Tuning a minibinder against a Streptomyces oxidoreductase

The starting design is a 79-residue minibinder that lays a helix and a strand against its target, an SDR family NAD(P)-dependent oxidoreductase from Streptomyces mirabilis. Every structure and binding outcome here is predicted by computer, and none is measured in an experiment.

Target: MSRVFTPVLAANGGGAIVNIASSASWFVFPGNGAYGVSKSALWSMGNALRQELAGQGTRVTSVHLGAADTDMMKGYDVPKMDPADVARITLDGVESDAFEVVVDEFTAMVKASLAEDPREFDKRFQRFLNA

Starting design: LRAIIRELKKHPEAIGDDEQIILFKSGAAVVLRINARPDDPVDIYRPGEPNPRRVTLRQLPDVELRPGTIVPDDRRRPR

Structure prediction before any mutation:
Amino acid sequence: MSRVFTPVLAANGGGAIVNIASSASWFVFPGNGAYGVSKSALWSMGNALRQELAGQGTRVTSVHLGAADTDMMKGYDVPKMDPADVARITLDGVESDAFEVVVDEFTAMVKASLAEDPREFDKRFQRFLNA
Amino acid sequence: LRAIIRELKKHPEAIGDDEQIILFKSGAAVVLRINARPDDPVDIYRPGEPNPRRVTLRQLPDVELRPGTIVPDDRRRPR
Repeated sequence: MSRVFTPVLAANGGGAIVNIASSASWFVFPGNGAYGVSKSALWSMGNALRQELAGQGTRVTSVHLGAADTDMMKGYDVPKMDPADVARITLDGVESDAFEVVVDEFTAMVKASLAEDPREFDKRFQRFLNA
Repeated sequence: LRAIIRELKKHPEAIGDDEQIILFKSGAAVVLRINARPDDPVDIYRPGEPNPRRVTLRQLPDVELRPGTIVPDDRRRPR
């Protein structure tokens, strides 16, 4: 779908594409693998399009949401985010031309884990879930 | 871009999972699902217009998303 708008954006001197992705781009709970694949693909496609569309003046922001409204998180004691806060954080990031907006602390922890030994992240994740 | 962002902040429902927002330099914004089908809704926001215009994805190519075809005083006239 992002490519559907590429010619129209070019004809208008560019613009911005904002993809609502997830912490699932980077970490997937057991049983949620298909969702994780789709969100990883959305993240990766956004990164590629950002490079391809820069010449037309189109920006791409990838927005990563954590525990808001996902059924997988209902089994864990994690508060849902206020939709107004999500919108504000997202749009503030778009306004500042962020490549990536990470909306909540859980998602930030997940993103940071990509640079570390997965075993060390697993230890922190177990502590987060320890109820 | 700032004016449409201000408008979108009044509509938190526009920021949903599996959604995509396309912002045009004209000041319009289009919100739709990532995998929208031709009959699925698409919301069009403009600065100063408190209610989005809802169309289907099939109708979207015919909507005023192309400010390059500027009709300066007539763009407020639908049709």

The binder's first strand pairs with a target strand, its Glu19, Ile21 and Leu23 making backbone hydrogen bonds to target Ile20, Val18 and Ala16. On one side, the binder's first helix rests Ile5, Leu8 and Lys9 on target Leu91. On the other, binder Ile22 and Phe24 cover a hydrophobic patch formed by target Phe5, Val8 and Leu9.

All mutations are in the binder. Each design is made from the best one so far, called the template, and compared with it.

1. Q: Binder Ser26 sits in a loop, with no steady target contact. Would the Ser26→Lys variant outcompete the template? A: Plausibly not; the prediction has them evenly matched. The lysine reaches target Asn12, as does binder Phe24, while binder Ile5 loses target Val94. These changes seem to bring no net benefit, and the template stays.

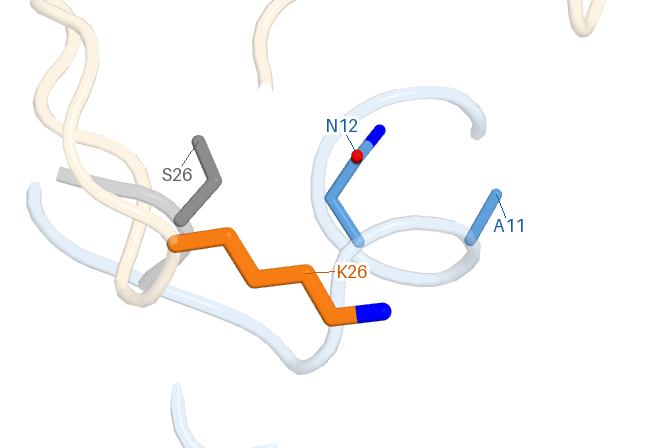
Ser26→Lys beside target Ala11 and Asn12, with the old side chain in gray, the new one in orange and target residues in blue. The close-ups each come from a single predicted structure, whose polar contacts are dashed; a bond that most other predictions lack is treated as absent in the text.

2. Q: Binder Gln20, in the first strand, hydrogen-bonds to target Ser2 and Asn19 and lies against Ile17, while Arg33, in the second, grazes target Met1. With Gln20→Met and Arg33→Glu, is binding tightened or loosened? A: Loosened, by the look of the prediction. Met20 touches only target Ser2, and Glu33 has no steady contact. Methionine cannot replace the amide's hydrogen bonds, a likely cost, though the charge reversal may also matter. Neither is kept.

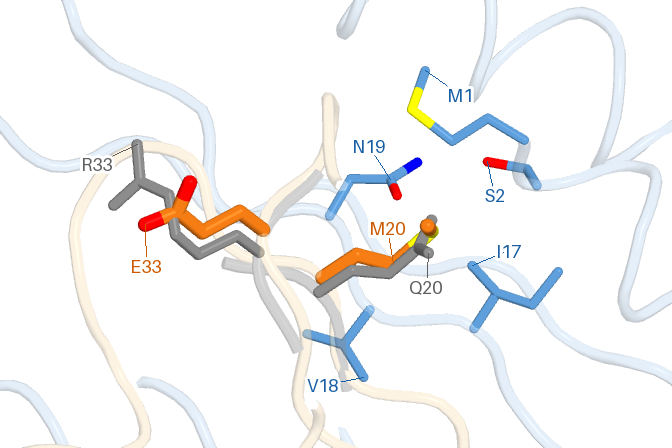
Gln20→Met and Arg33→Glu, with target Met1, Ser2, Ile17 and Asn19.

3. Q: Binder Leu23 meets target Ala16 through both packing and a backbone bond, while Leu57, in the second helix, has no steady partner. Would Leu23→Ile with Leu57→Arg be a step backward? A: No, a predicted step forward, and this becomes the template. Ile23 keeps the backbone bond without the packing, and Arg57 brushes target Met1 and Val4. The contacts explain little. Isoleucine's branched side chain favors strands and arginine suits exposed surfaces, so either could be helping.

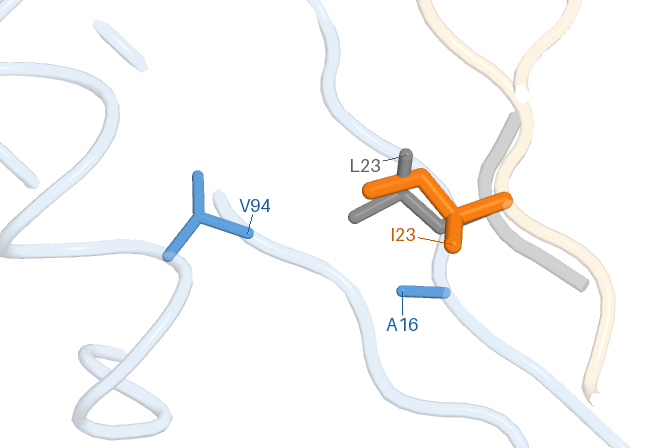
Leu23→Ile, with target Ala16 and Val94.

4. Q: Loop residue Ser26 still lacks a steady contact in the new template. Does the binder bind better with Ser26→Lys here? A: No, it is predicted to bind far worse, so serine stays. The lysine again meets target Asn12, but now the pose shifts. Binder Asp17 loses its bonds to target Tyr35 and Lys39, and binder Pro12 leaves target Pro83. New contacts from binder Glu19 and Gln20 apparently fail to compensate. A mutation tolerated in one background can be costly in another.

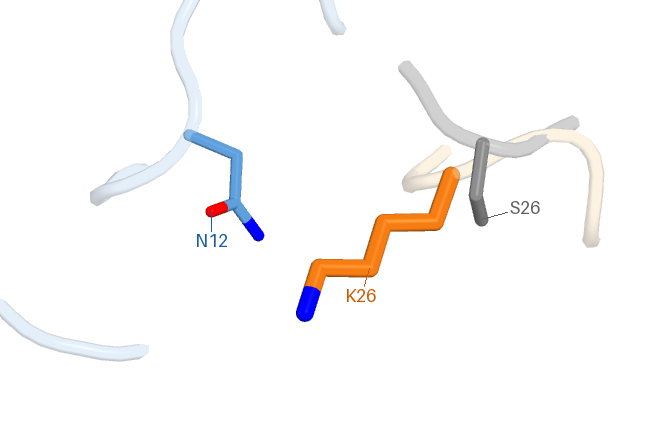
Ser26→Lys, with target Asn12.

5. Q: Binder Glu19 holds target Ile20 through a backbone hydrogen bond. Would the Glu19→Met variant outcompete the template? A: Plausibly not; their computed binding is about level, and the template stands. Met19 makes the same bond, which probably explains the tolerance, since that bond uses no side-chain atoms.

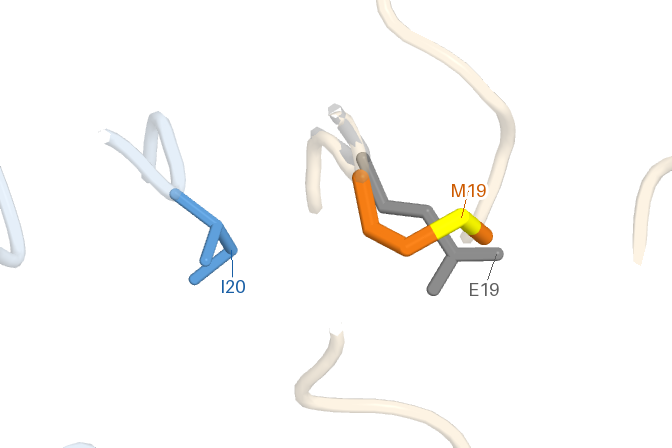
Glu19→Met, with target Ile20.

6. Q: Along the binder's first strand, Glu19 pairs with target Ile20, and Phe24 covers target Val8 and Leu9. With Glu19→Met and Phe24→Met, is binding tightened or loosened? A: Seemingly neither, as modelled, and neither is adopted. Met19 keeps the backbone bond. Met24 retains both partners and adds target Phe5, which binder Val30 also reaches. A flexible hydrophobic chain appears able to stand in for the ring.

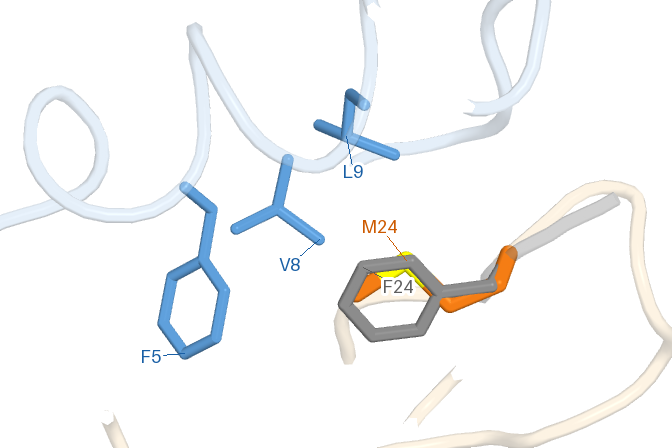
Phe24→Met, with target Phe5, Val8 and Leu9.

7. Q: Binder Ile23 bonds to the backbone of target Ala16, while Pro41, in the third strand, has no steady target contact. Would Ile23→Leu with Pro41→Glu be a step backward? A: Yes, predicted binding worsens, and both are dropped. Leu23 regains its packing against target Ala16, and Glu41 finds no partner. The result fits a preference for isoleucine at 23, but losing a rigid proline could equally unsettle the binder's fold.

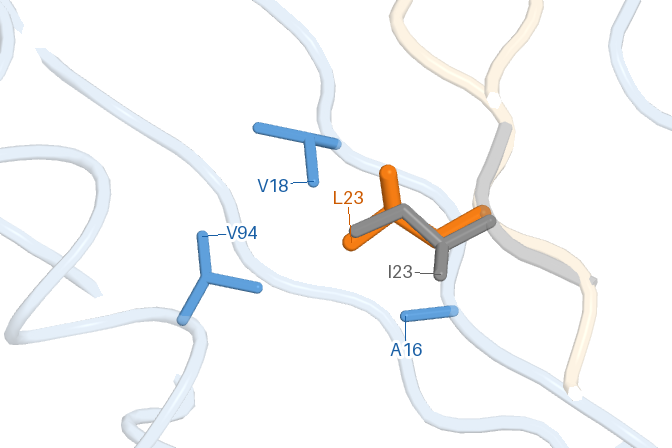
Ile23→Leu, with target Ala16, Val18 and Val94.

8. Q: Leu1, at the binder's tip just before the first helix, leans on target Glu95. Does the binder bind better with Leu1→Met? A: Yes, better in the prediction, and this becomes the template. The methionine lightly touches target Ala16, Arg59 and Glu95. Its longer, unbranched chain may settle more easily at this edge, though such faint contacts are a thin explanation.

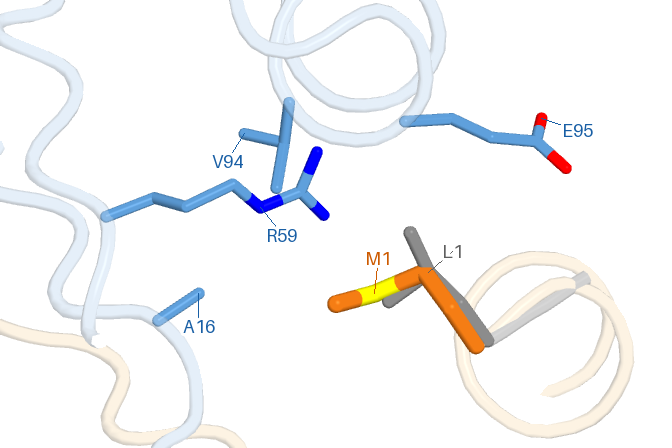
Leu1→Met, with target Ala16, Arg59, Val94 and Glu95.

9. Q: Binder Gln20 hydrogen-bonds to target Ser2 and Asn19, and Ile23 now both bonds to and rests against target Ala16. Would a variant with Gln20→Glu and Ile23→Gln outcompete the template? A: No, it is predicted to lose by a wide margin and is discarded. It cannot be placed on the target with confidence, so its contacts are unknown. A charge at 20, a polar group at 23, or both may disrupt the strand pairing.

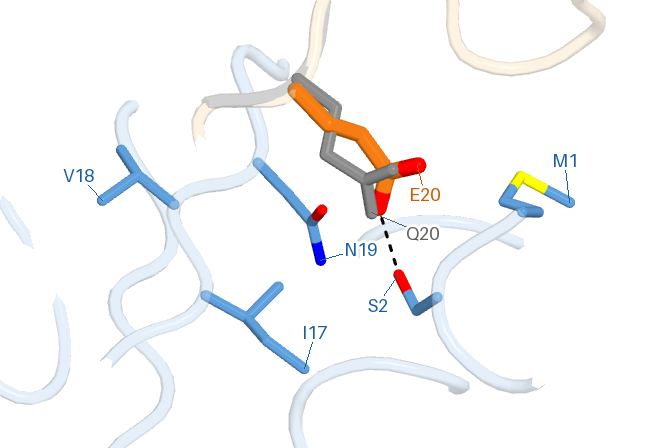
Gln20→Glu, with target Ser2, Ile17 and Asn19.

10. Q: Arg57, in the binder's second helix, just skims target Val4. With Arg57→Lys, is binding tightened or loosened? A: Seemingly neither, by the computed result, so arginine stays. Lysine keeps the positive charge but makes no steady contact, suggesting that arginine's light touch on the target is worth little.

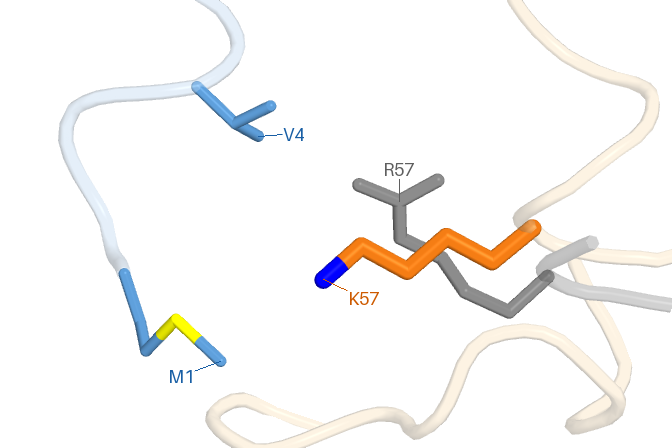
Arg57→Lys, with target Met1 and Val4.

11. Q: Binder Ile4, in the first helix, has no steady target contact, and Glu19 pairs with target Ile20. Would Ile4→Thr with Glu19→Met be a step backward? A: No, the prediction is more like standing still, and the template is unchanged. Thr4 remains unengaged, while Met19 adds packing against target Ile20. Elsewhere, gains such as a hydrogen bond from binder Thr69 to target Asn12 may offset losses such as the one from binder Gln20 to target Ser2.

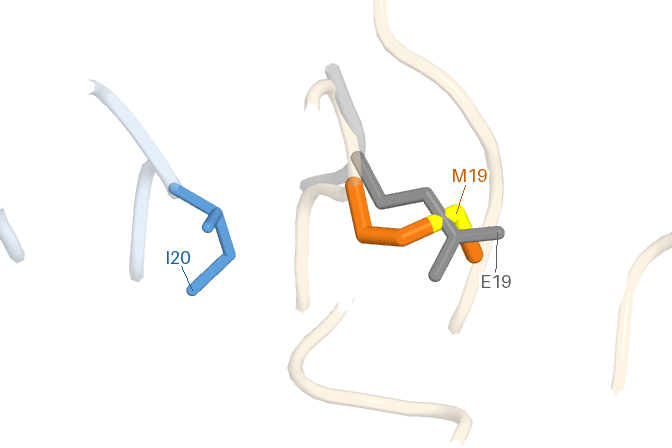
Glu19→Met, with target Ile20.

12. Q: Binder Gln20 lies against target Ile17 and offers its amide to Ser2 and Asn19. Does the binder bind better with Gln20→Trp? A: No, modelled binding is worse, and glutamine stays. Tryptophan touches all three and extends to target Leu42, Met45 and Leu49, but both hydrogen bonds vanish. This single mutation suggests that polar fit matters more here than added bulk, in line with the methionine and glutamate designs.

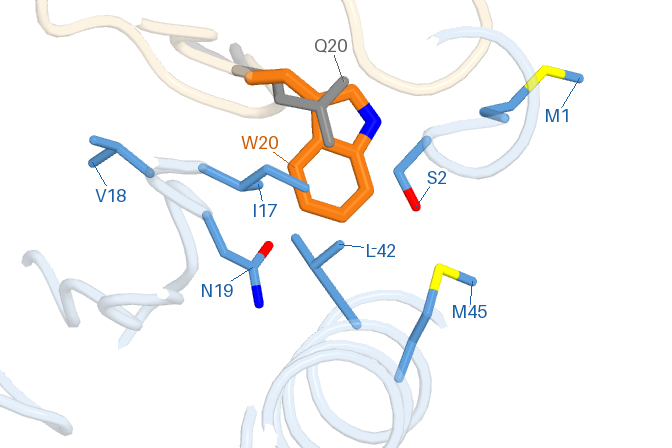
Gln20→Trp, with target Ser2, Ile17, Asn19, Leu42 and Met45.

13. Q: Leu60, in the binder's second helix, sits against target Phe5. Would the Leu60→Ser variant outcompete the template? A: Plausibly not; they are predicted to be evenly matched, and leucine remains. Serine still touches that ring, and binder Phe24 and Val30 now meet it too. With several residues sharing the job, leucine's bulk may be dispensable.

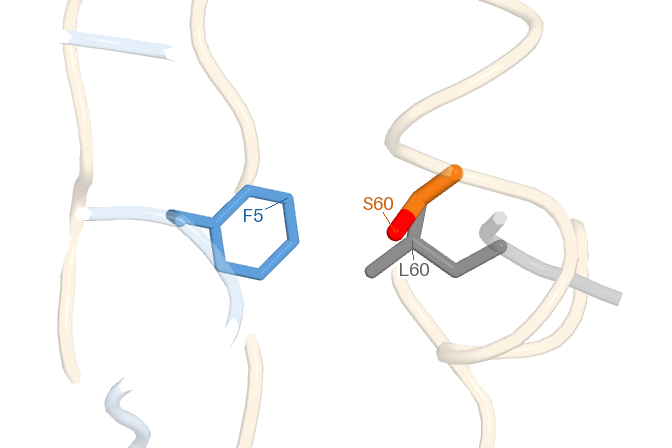
Leu60→Ser, with target Phe5.

14. Q: Binder Glu19 pairs with target Ile20, and loop residue Ser26 has no steady partner. With Glu19→Met and Ser26→Lys, is binding tightened or loosened? A: Loosened, going by the prediction, so both are dropped. The pose shifts: binder Asp18 takes over the bond to target Ile20, and Met19 lands among target Ile17, Asn19, Leu42, Met45 and Leu49. Lys26 holds nothing steadily, and binder Asp17 loses its hydrogen bond to target Tyr35. The strand seems to slip by one residue. Lysine is the likelier cause, given the earlier shift, but the combination may be responsible.

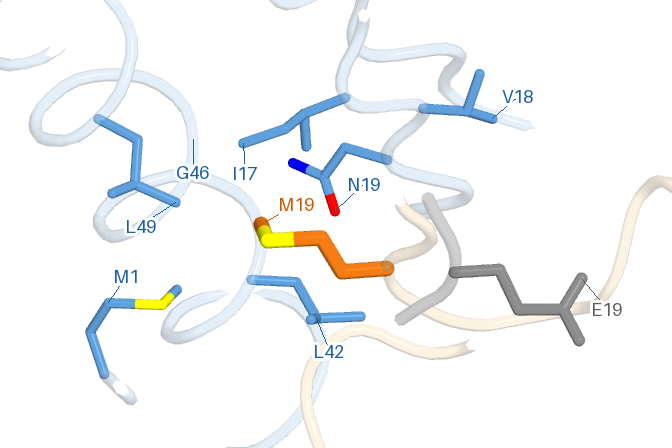
Glu19→Met, with the old binder laid onto the new pose, near target Ile17, Asn19, Leu42 and Leu49.

15. Q: Leu8, in the binder's first helix, presses on target Leu91. Would Leu8→Trp be a step backward? A: Yes, predicted binding worsens sharply, and leucine stays. Tryptophan still meets Leu91, but binder Ile15 loses target Thr90 and Leu91, and binder Pro12 loses target Pro83. The large ring probably props the neighboring loop away from the target helix.

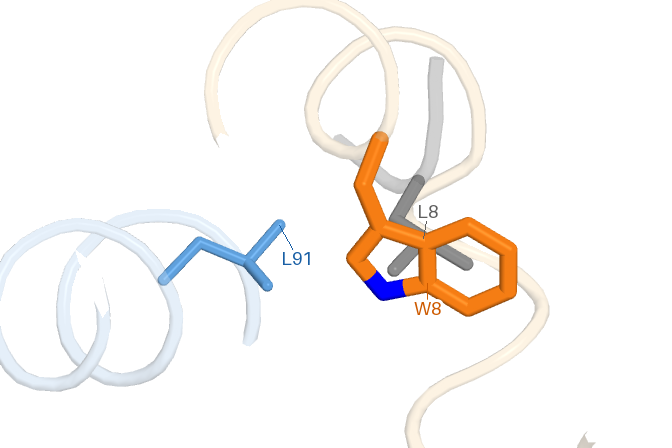
Leu8→Trp, with target Leu91.

16. Q: Ile5, on the same binder helix, contacts target Leu91, Val94 and Glu95. Does the binder bind better with Ile5→Thr? A: No, about the same as computed, so it is not adopted. Threonine gives up Val94 but hydrogen-bonds to Glu95, which also gains a salt bridge from binder Lys9. Polar gains plausibly balance the lost hydrophobic contact.

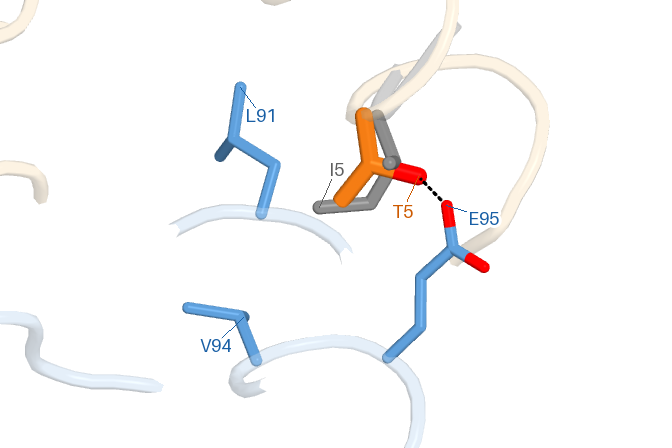
Ile5→Thr, with target Leu91, Val94 and Glu95.

The best design carries Leu1→Met, Leu23→Ile and Leu57→Arg. It is predicted to bind far better than the starting design, with a confidently modelled interface. Its contacts are much like the original ones, so they alone do not explain the gain.

Final design: MRAIIRELKKHPEAIGDDEQIIIFKSGAAVVLRINARPDDPVDIYRPGEPNPRRVTRRQLPDVELRPGTIVPDDRRRPR

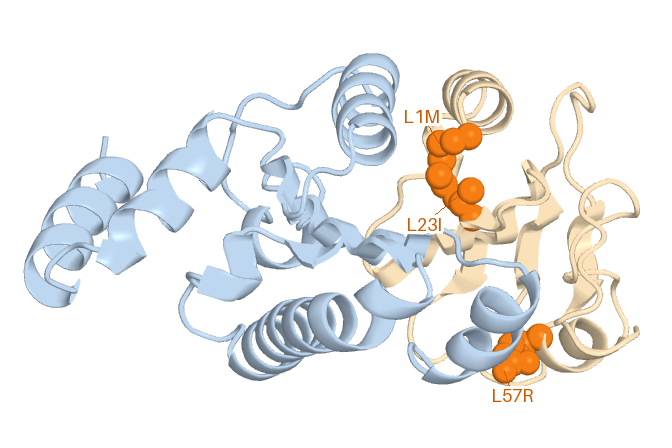
The final complex, with the target in pale blue, the binder in pale orange and the mutated side chains as orange spheres.

For this target, the predictions favor a binder strand that stays paired with target Ala16, Val18 and Ile20. Along it, glutamine does best among the residues tried at binder position 20, where it hydrogen-bonds to target Asn19 and Ser2. Position 19 accepts glutamate or methionine, and position 24 takes phenylalanine or methionine beside Ile22 on the hydrophobic patch. Methionine is favored at position 1, while Ile23 and Arg57 are supported as a pair.

Around target Leu91, the favored arrangement uses medium-sized hydrophobic side chains, binder Leu8 and Ile15, with isoleucine or threonine at position 5. It also retains salt bridges from binder Arg2 and Lys9 to target Glu95 and Asp92, and from binder Asp17 and Asp18 to target Lys39, though no mutation tests these directly. The predictions argue against a bulky ring at binder position 8, giving up the amide at 20, and lysine at 26, which in the improved templates comes with a shifted pose and weaker computed binding.